# Reshaping a minibinder for a Trichoderma CHAD domain-containing protein

Our target was a CHAD domain-containing protein from Trichoderma.

Target sequence: MSTQPTAAALTDRFSRAYAVLRQKRLVYLREASALQRQTEDPWLVSRGLREVAYELVRVSERLLHLRELMRDCRVDCGVLGEDMESLTLEIEDDFVRLMREAGEVSRGRGAGTQVHHFFWFYGHA

Starting binder: MADLDFSNLSDEEADAVFDIITKQIFDEAYENADNPEDFLARLLKKLDSAIKSSSSSNSALASRFRFLYRIVQRIYKRR

Predicted starting complex, target first:
């Protein structure tokens, strides 16, 4: 008997992998919120936010890998592909926002300031 | 970046190397940047170096850096 997966079985596997990645994004965003609420040291908050931003980029990497596997398997999942593209854009926006917030916290809403972080905020051009 | 020998890494070791190098690249680009656009440009340059340094010894690792490069490039082009 053939053990090759059907298109429906592959689509289901890819949908579940997508759901895991979507959930990972939500967990990382919750972690970022917790850092800003619960951590008093601005330097530690800034570093933590950058680490979350890095982890979000890794989720995006996994999404791209998943999309390439779908192509290799010749699975045409138009709706799922659109959902993955939408999630990728959301993660990219999250990344930019978290990096900006890390710089704002580091700029010292009353804490010690690194010169590089200071210029990050005043570069509105 | 000098060519590093990434041959003979287990999957777990390769993932750890990727994580360490990527975090270092992110931090270096961030600390040296004048503004968000400069940060992304520096990040792309450092990722390009990582791709070149890993291509000769570990094509899977190079592919991971290439995926990351594509993501950052996309963010940069959207600015």
């Amino acid at each position: 008997m053939s053990t090759q997966p059907t298109a429906a079985a592959l689509t289901d596997r890819f949908s579940r992998a997508y759901a895991v990645l979507r959930q990972k994004r939500l967990v990382y965003l919750r972690e970022a919120s917790a850092l800003q609420r619960q951590t008093e040291d601005p330097w530690l908050v800034s570093r933590g936010l950058r680490e979350v931003a890095y982890e979000l980029v890794r989720v995006s990497e996994r999404l791209l890998h998943l999309r390439e596997l779908m192509r290799d398997c010749r699975v045409d999942c138009g709706v799922l592909g659109e959902d993955m593209e939408s999630l990728t854009l959301e993660i990219e926006d999250d990344f930019v926002r978290l990096m900006r917030e890390a710089g704002e916290v580091s700029r010292g809403r009353g804490a010690g300031t690194q010169v590089h972080h200071f210029f990050w905020f005043y570069g509105h051009a | 970046m000098a060519d590093l020998d990434f041959s003979n890494l287990s999957d777990e070791e390769a993932d750890a190397v990727f994580d360490i190098i990527t975090k270092q690249i992110f931090d270096e680009a961030y600390e040296n940047a004048d503004n968000p656009e400069d940060f992304l440009a520096r990040l792309l340059k450092k990722l390009d170096s990582a791709i070149k340094s890993s291509s000769s010894s570990n094509s899977a690792l190079a592919s991971r850096f290439r995926f990351l490069y594509r993501i950052v490039q996309r963010i940069y082009k959207r600015r």

Every structure here, and every gain or loss in binding, was a computed prediction rather than a measurement.

## The contact faces of helices 3 and 1

We began on the binder's third helix with R70->E, replacing an arginine that formed a salt bridge with target E68. Predicted binding was stronger, and this design became the template, the sequence on which further changes were made. The glutamate only grazed target L64, and several helix 1 contacts shifted. Why would giving up a salt bridge help? The contacts offered no clear answer.

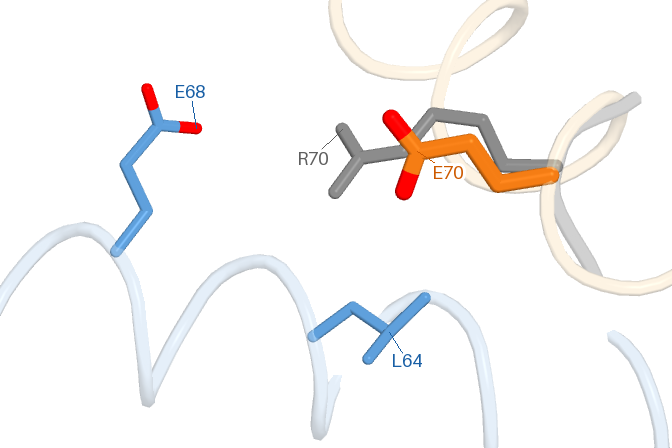
R70->E beside target L64 and E68, with the old side chain in gray, the new one in orange and target residues in blue. Dashes in these pictures mark polar contacts in a single prediction; the description keeps to bonds found in a majority of the models.

Next came F26->L on helix 1, where the phenylalanine lay against target Y54, V57 and F95. The predicted loss was large. The binder could no longer be placed with confidence, which suggested that leucine was too small to bridge this hydrophobic patch.

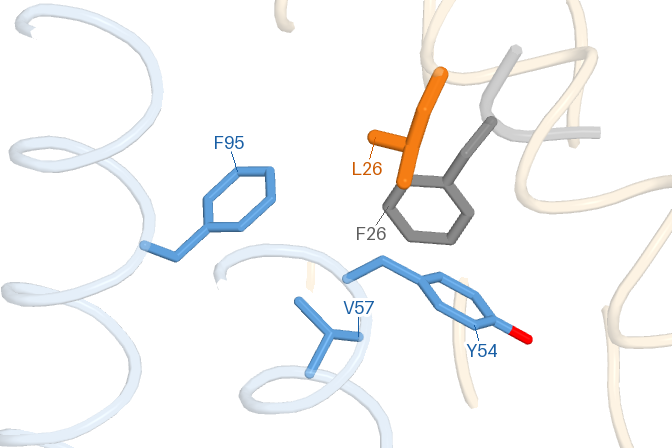
F26->L with target Y54, V57 and F95.

Back on helix 3, one design paired S63->N with L68->M. The serine had no regular partner on the target, while the leucine touched target V57 and E61. The calculation favored the pair, and both entered the template. N63 stayed out of contact, but M68 added target R58 to the leucine's partners, and binder D15 and D19 recovered polar contacts with target R58 and Y54. Methionine's flexible reach may have helped, though neither change was tested alone.

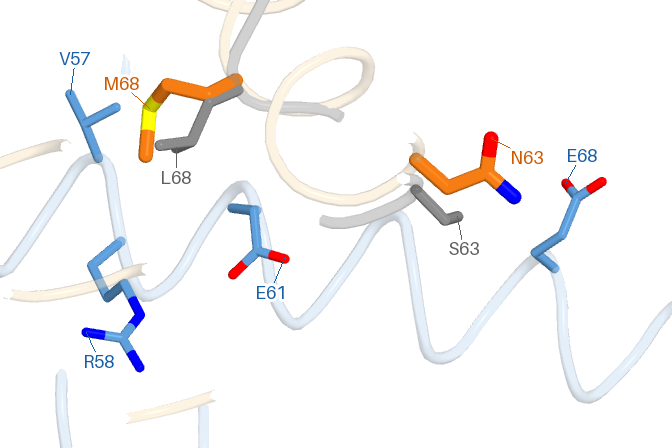
L68->M and S63->N with target V57, R58, E61 and E68.

D34->H and R78->Y then altered a loop residue with no lasting target contact and an arginine that formed salt bridges with target E92 and D93. Predicted binding was about the same, so the template stood. Neither new side chain engaged the target, hinting that those bridges were dispensable.

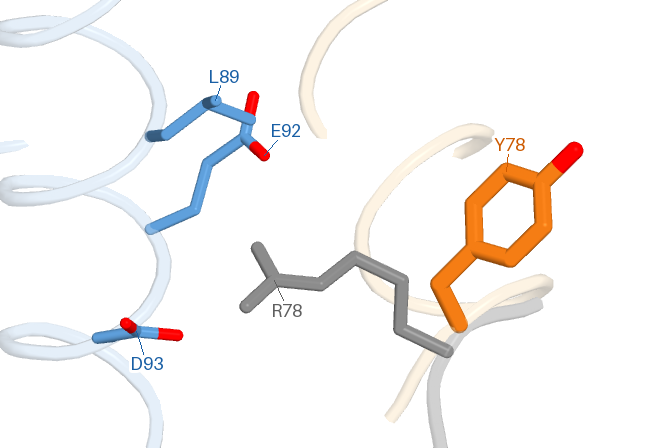
R78->Y with target L89, E92 and D93.

## Along helix 1, facing target R50 and R58

F18->L replaced a ring that rested on target R58 and E61. The calculation disfavored it. Leucine kept no consistent hold on the target, so losing the ring's cover over those long side chains was a plausible cost, at least with the rest of the binder unchanged.

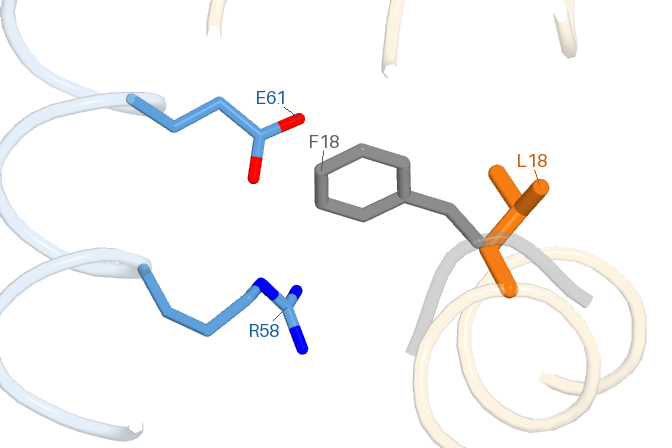
F18->L with target R58 and E61.

Another design combined Y30->R with E70->R. The tyrosine had leaned on target R50 and M99, and the glutamate had brushed target L64. Predicted binding was much weaker. The binder adopted a different pose, with R30 against target Q114 and R70 bridging to target E92. A positive charge beside target R50 may have been unwelcome, but this design also undid an earlier gain, so the blame could not be assigned.

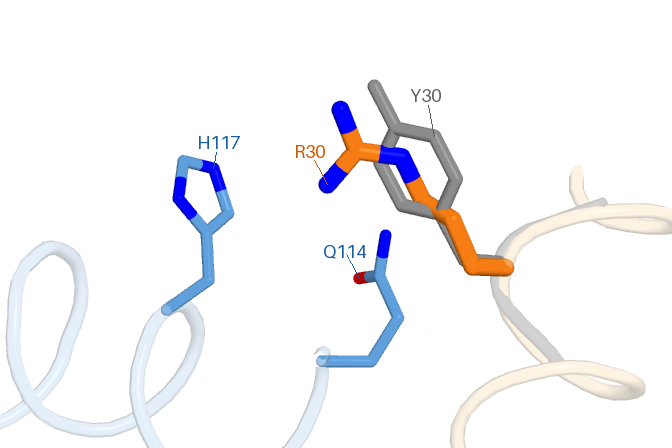
Y30->R with target Q114 and H117, the old binder overlaid on the new pose.

With D15->F, an aromatic ring took the place of an aspartate that formed a salt bridge with target R58. The result was a predicted loss. The ring settled against target R62, while binder F18 lost touch with target R58 and binder D19 lost a hydrogen bond to target Y54. An acid probably suited this pair of arginines better.

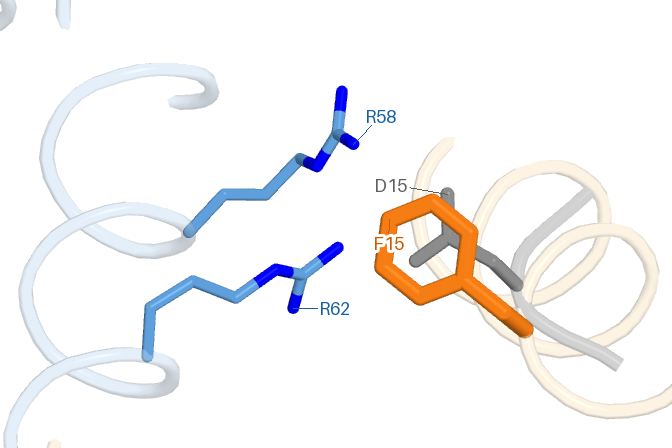
D15->F with target R58 and R62.

## The hydrophobic surface around target Y54, V57 and F95

E70->L and I71->L came together on helix 3. The glutamate had only skimmed target L64, whereas the isoleucine sat among target S60, E61 and L64. The calculation strongly disfavored this design. L70 found no stable partner, and L71 met target V57, S60 and E92. Position 71 may have needed a beta-branched shape to stay against L64, although removing the neighboring charge could also have mattered.

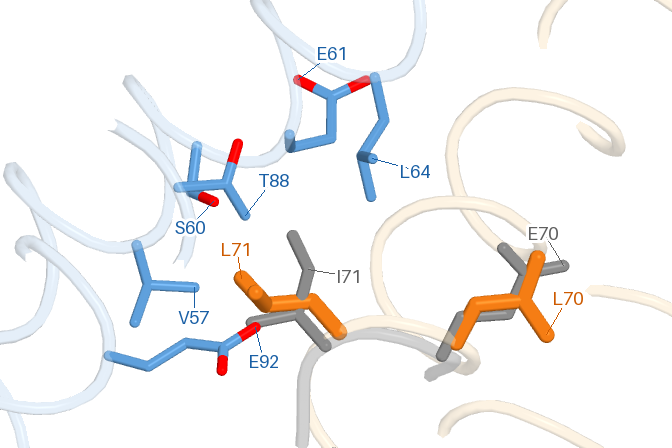
I71->L and E70->L with target V57, S60, E61, L64 and E92.

On helix 2, F39->D exchanged a ring that touched target F95, M99 and W120 for a short acid. A large predicted loss followed. The aspartate held none of those contacts, and it would likely have been costly to strip the water from a charged group beside such a greasy surface.

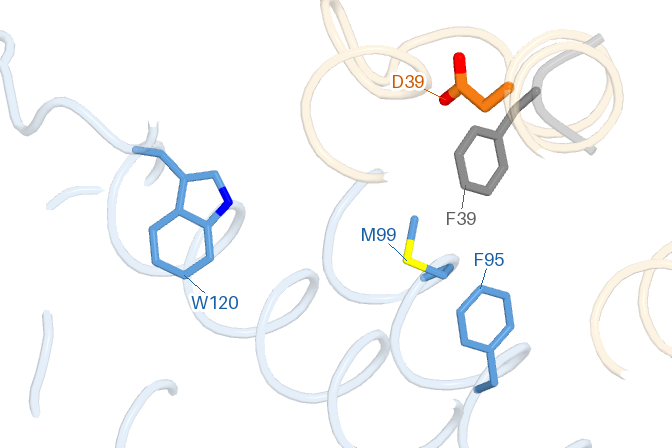
F39->D with target F95, M99 and W120.

T22->V swapped a hydroxyl for a methyl group on a helix 1 residue lying against target Y54. Predicted binding was far weaker. Despite its similar size, valine did not maintain that contact. The hydroxyl may have mattered, since T22 hydrogen-bonded to Y54 in some other designs, but the template showed no such bond.

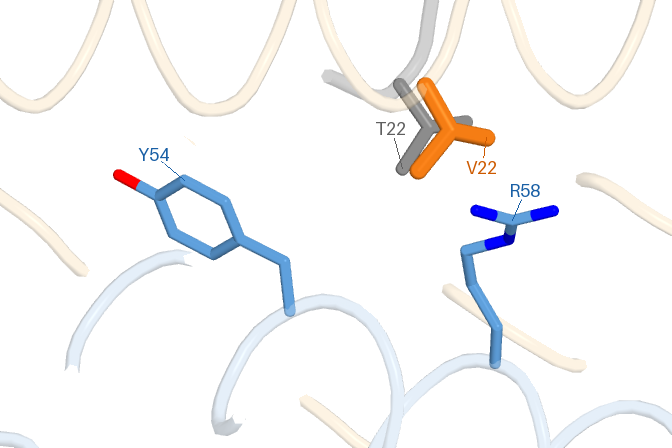
T22->V with target Y54 and R58.

Further along that helix, K23->L and Y30->S replaced a lysine resting on target Y54 and the tyrosine resting on target R50 and M99. The pair was heavily disfavored by the calculation. No reliable arrangement of the complex emerged, leaving no new contacts to read. Serine was probably too short to stand in for the ring, though the lysine change may have contributed.

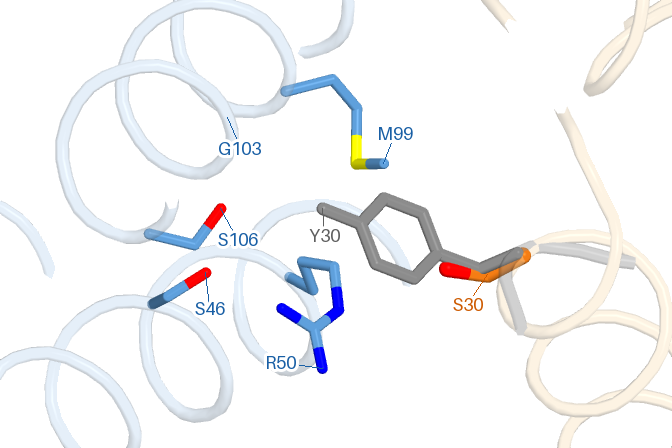
Y30->S with target R50, M99 and G103, the variant overlaid on the earlier design's pose.

L40->F enlarged a helix 2 residue that had no regular contact with the target. Predicted binding hardly moved, and the template kept its leucine. The ring just reached target F95. Elsewhere, a salt bridge to target R62 appeared while contacts with target Y54 were lost, perhaps an even trade.

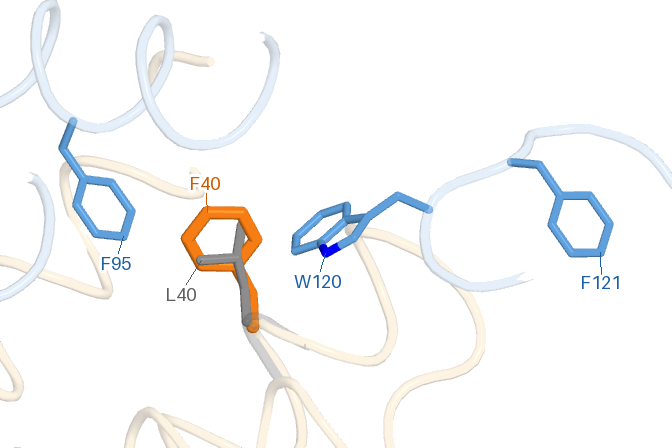
L40->F with target F95, W120 and F121.

T22->A and Y30->F each removed a hydroxyl, one from the threonine beside target Y54, the other from the tyrosine beside target R50 and M99. Predicted binding was weaker. Both new residues kept those partners, but a backbone hydrogen bond between binder D19 and target Y54 disappeared, as did the contact of binder M68 with target E61. Either change might have subtly altered how the helices sat.

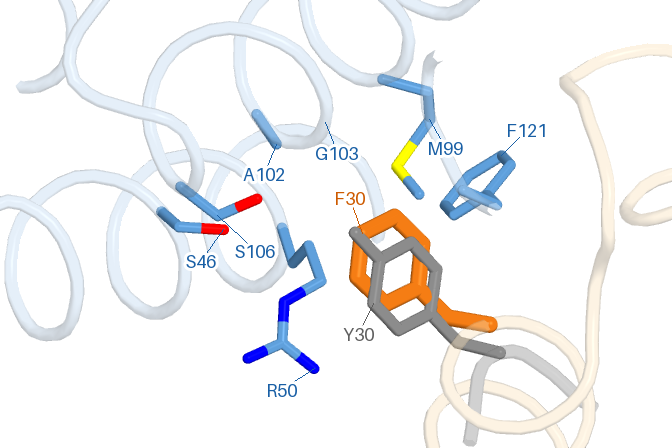
Y30->F with target R50, M99, G103 and nearby residues.

## The patch around target E61

F18->A and I71->V trimmed the ring on target R58 and E61 and the isoleucine on target S60, E61 and L64. The calculation was essentially indifferent, and neither change was kept. A18 lost contact, while V71 retained the isoleucine's partners and added target V57. Binder F26 and F67 also gained contacts. Valine, beta-branched like isoleucine, may have offset the missing ring, or alanine may simply have been easier to accommodate at position 18 than leucine.

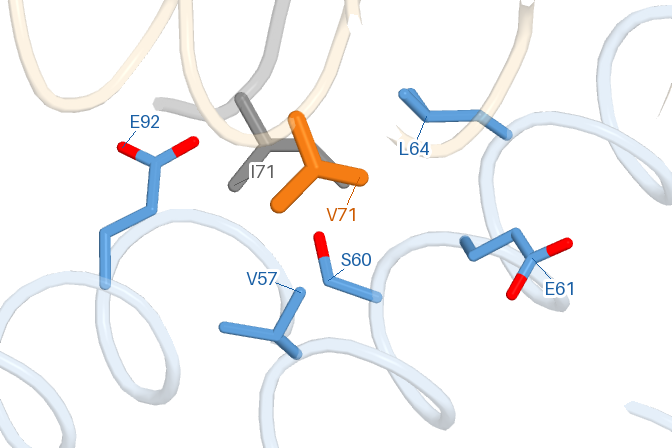
I71->V with target V57, S60, E61, L64 and E92.

F18->L then returned alongside M68->F. Both old residues had touched target R58 and E61, and the methionine also reached target V57. This brought a large predicted loss. L18 again fell out of contact, while F68 kept the methionine's partners and added target Y54. Because the loss exceeded that of F18->L alone, the rigid ring at position 68 probably fitted poorly in this setting despite touching more of the target.

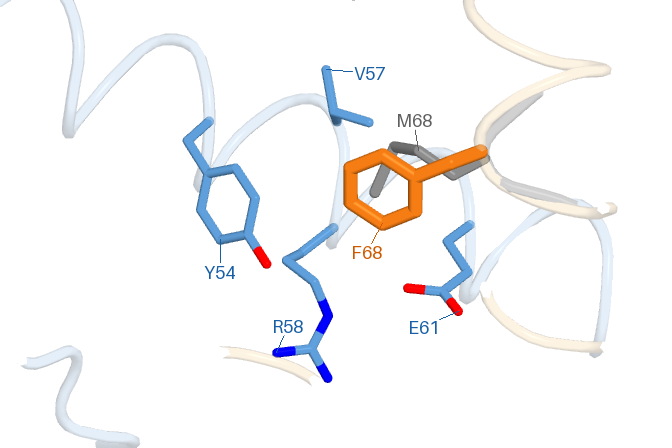
M68->F with target Y54, V57, R58 and E61, the old binder overlaid on the new pose.

R64->M and R79->N removed two binder arginines. R64 had lain against target E61 and formed a salt bridge with it, but also sat near the positive target R58. The terminal R79 had no lasting partner. There was a predicted gain, and both changes joined the template. M64 still rested on E61, N79 brushed target V96, and binder D15 gained a bridge to target R62, though a few other contacts lapsed. Relief of the repulsion with R58 was a plausible reason, but the two changes were never separated.

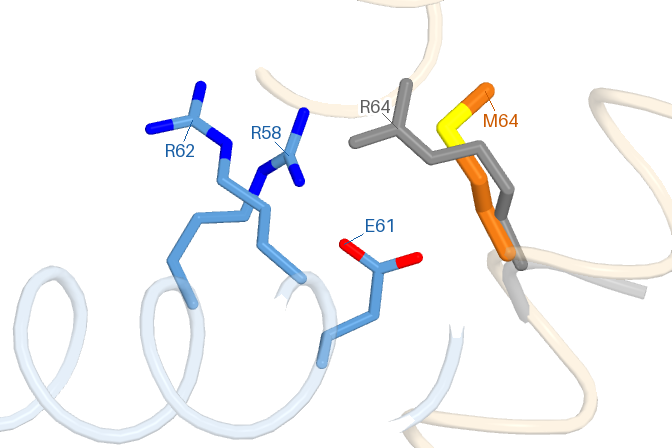
R64->M with target R58, E61 and R62.

## The connecting loop and its flanking helices

D34->S altered the loop between helices 1 and 2, where the aspartate had no consistent target contact. Predicted binding stayed level, and the template was retained. The serine made only glancing contact with target H116, apparently too little to matter.

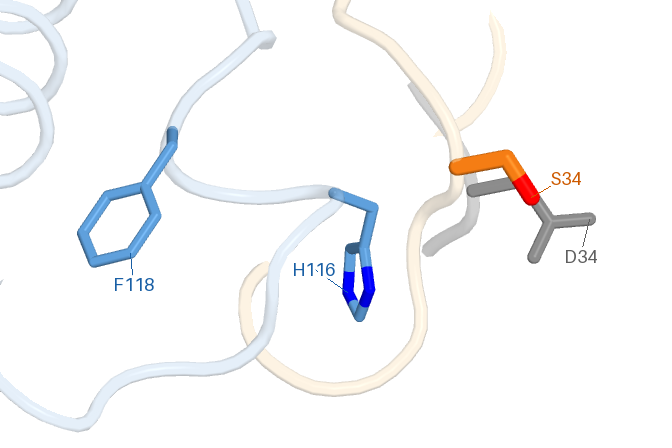
D34->S with target H116 and F118.

E37->K reversed the charge of a helix 2 residue that did not engage the target. The calculation showed no real preference, so the glutamate stayed. The lysine found no partner either, which probably explained why its charge counted for so little.

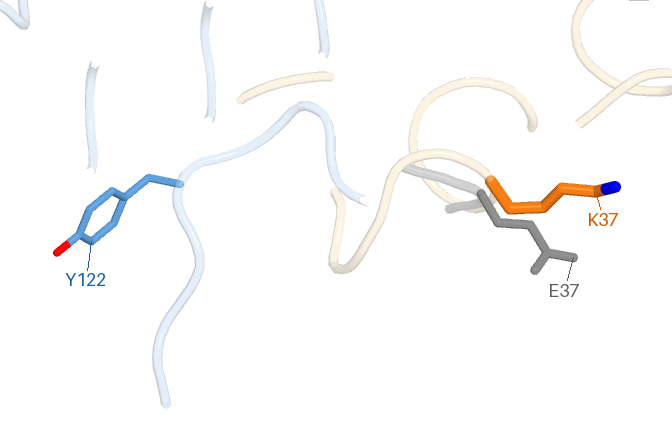
E37->K with target Y122.

K23->R was combined with D34->S. In this template the lysine lay on target Y54 and formed a salt bridge with target E55, while the aspartate remained unengaged. Predicted binding was essentially unchanged, and the pair was not adopted. Arginine reproduced both of the lysine's interactions, and the serine grazed target F119. Either long, positive side chain seemed able to serve at position 23.

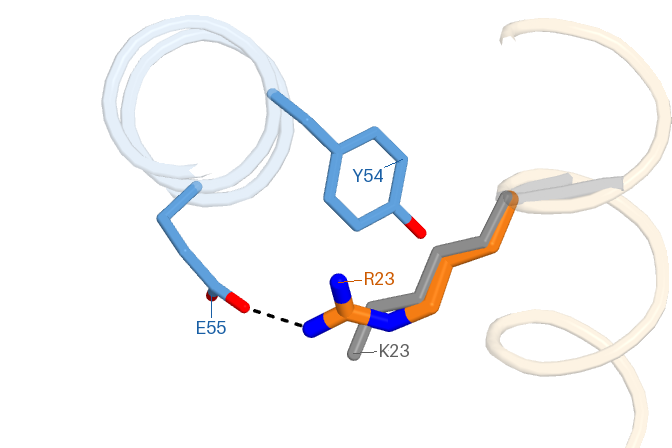
K23->R with target Y54 and E55.

## The interface as a whole

The best design carried S63->N, R64->M, L68->M, R70->E and R79->N, and its predicted binding was far stronger than that of the starting binder, with a confidently modelled interface.

Final binder: MADLDFSNLSDEEADAVFDIITKQIFDEAYENADNPEDFLARLLKKLDSAIKSSSSSNSALANMFRFMYEIVQRIYKRN

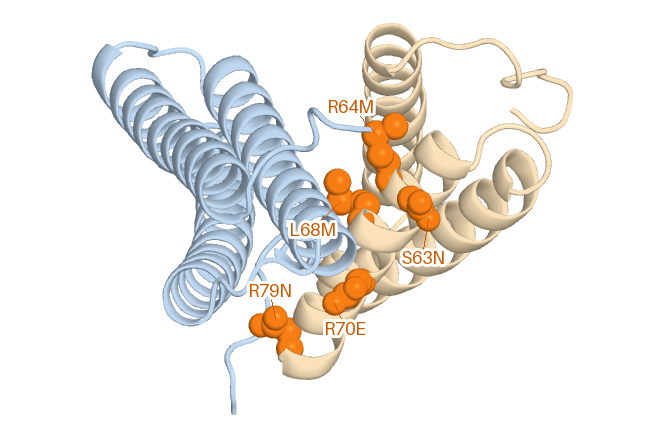
The whole final complex, with the target in pale blue, the binder in pale orange and side chains that differ from the start as orange spheres.

So what did this target want? The predictions favored large aromatic side chains at binder positions 26, 30 and 39, covering target Y54, V57, F95 and M99. Along helix 1 they also favored an acid at 15 for target R58 and R62, threonine at 22, and lysine or arginine at 23 for target Y54 and E55. Phenylalanine beat leucine at 18, although alanine was tolerated together with valine at 71.

On helix 3, the favored designs placed flexible, uncharged methionines at 64 and 68 near target V57, R58 and E61, each introduced with a second change. They had glutamate rather than arginine at 70, and a beta-branched residue at 71. Binder positions 34, 37, 40 and 78 tolerated the substitutions tried.

The calculations argued against shrinking or charging the aromatic residues at 26, 30 and 39, against valine at 22, and against the combinations carrying phenylalanine at 68 or leucine at 71. Added contacts alone did not ensure a predicted gain, and several salt bridges could be given up while the hydrophobic surface stayed covered.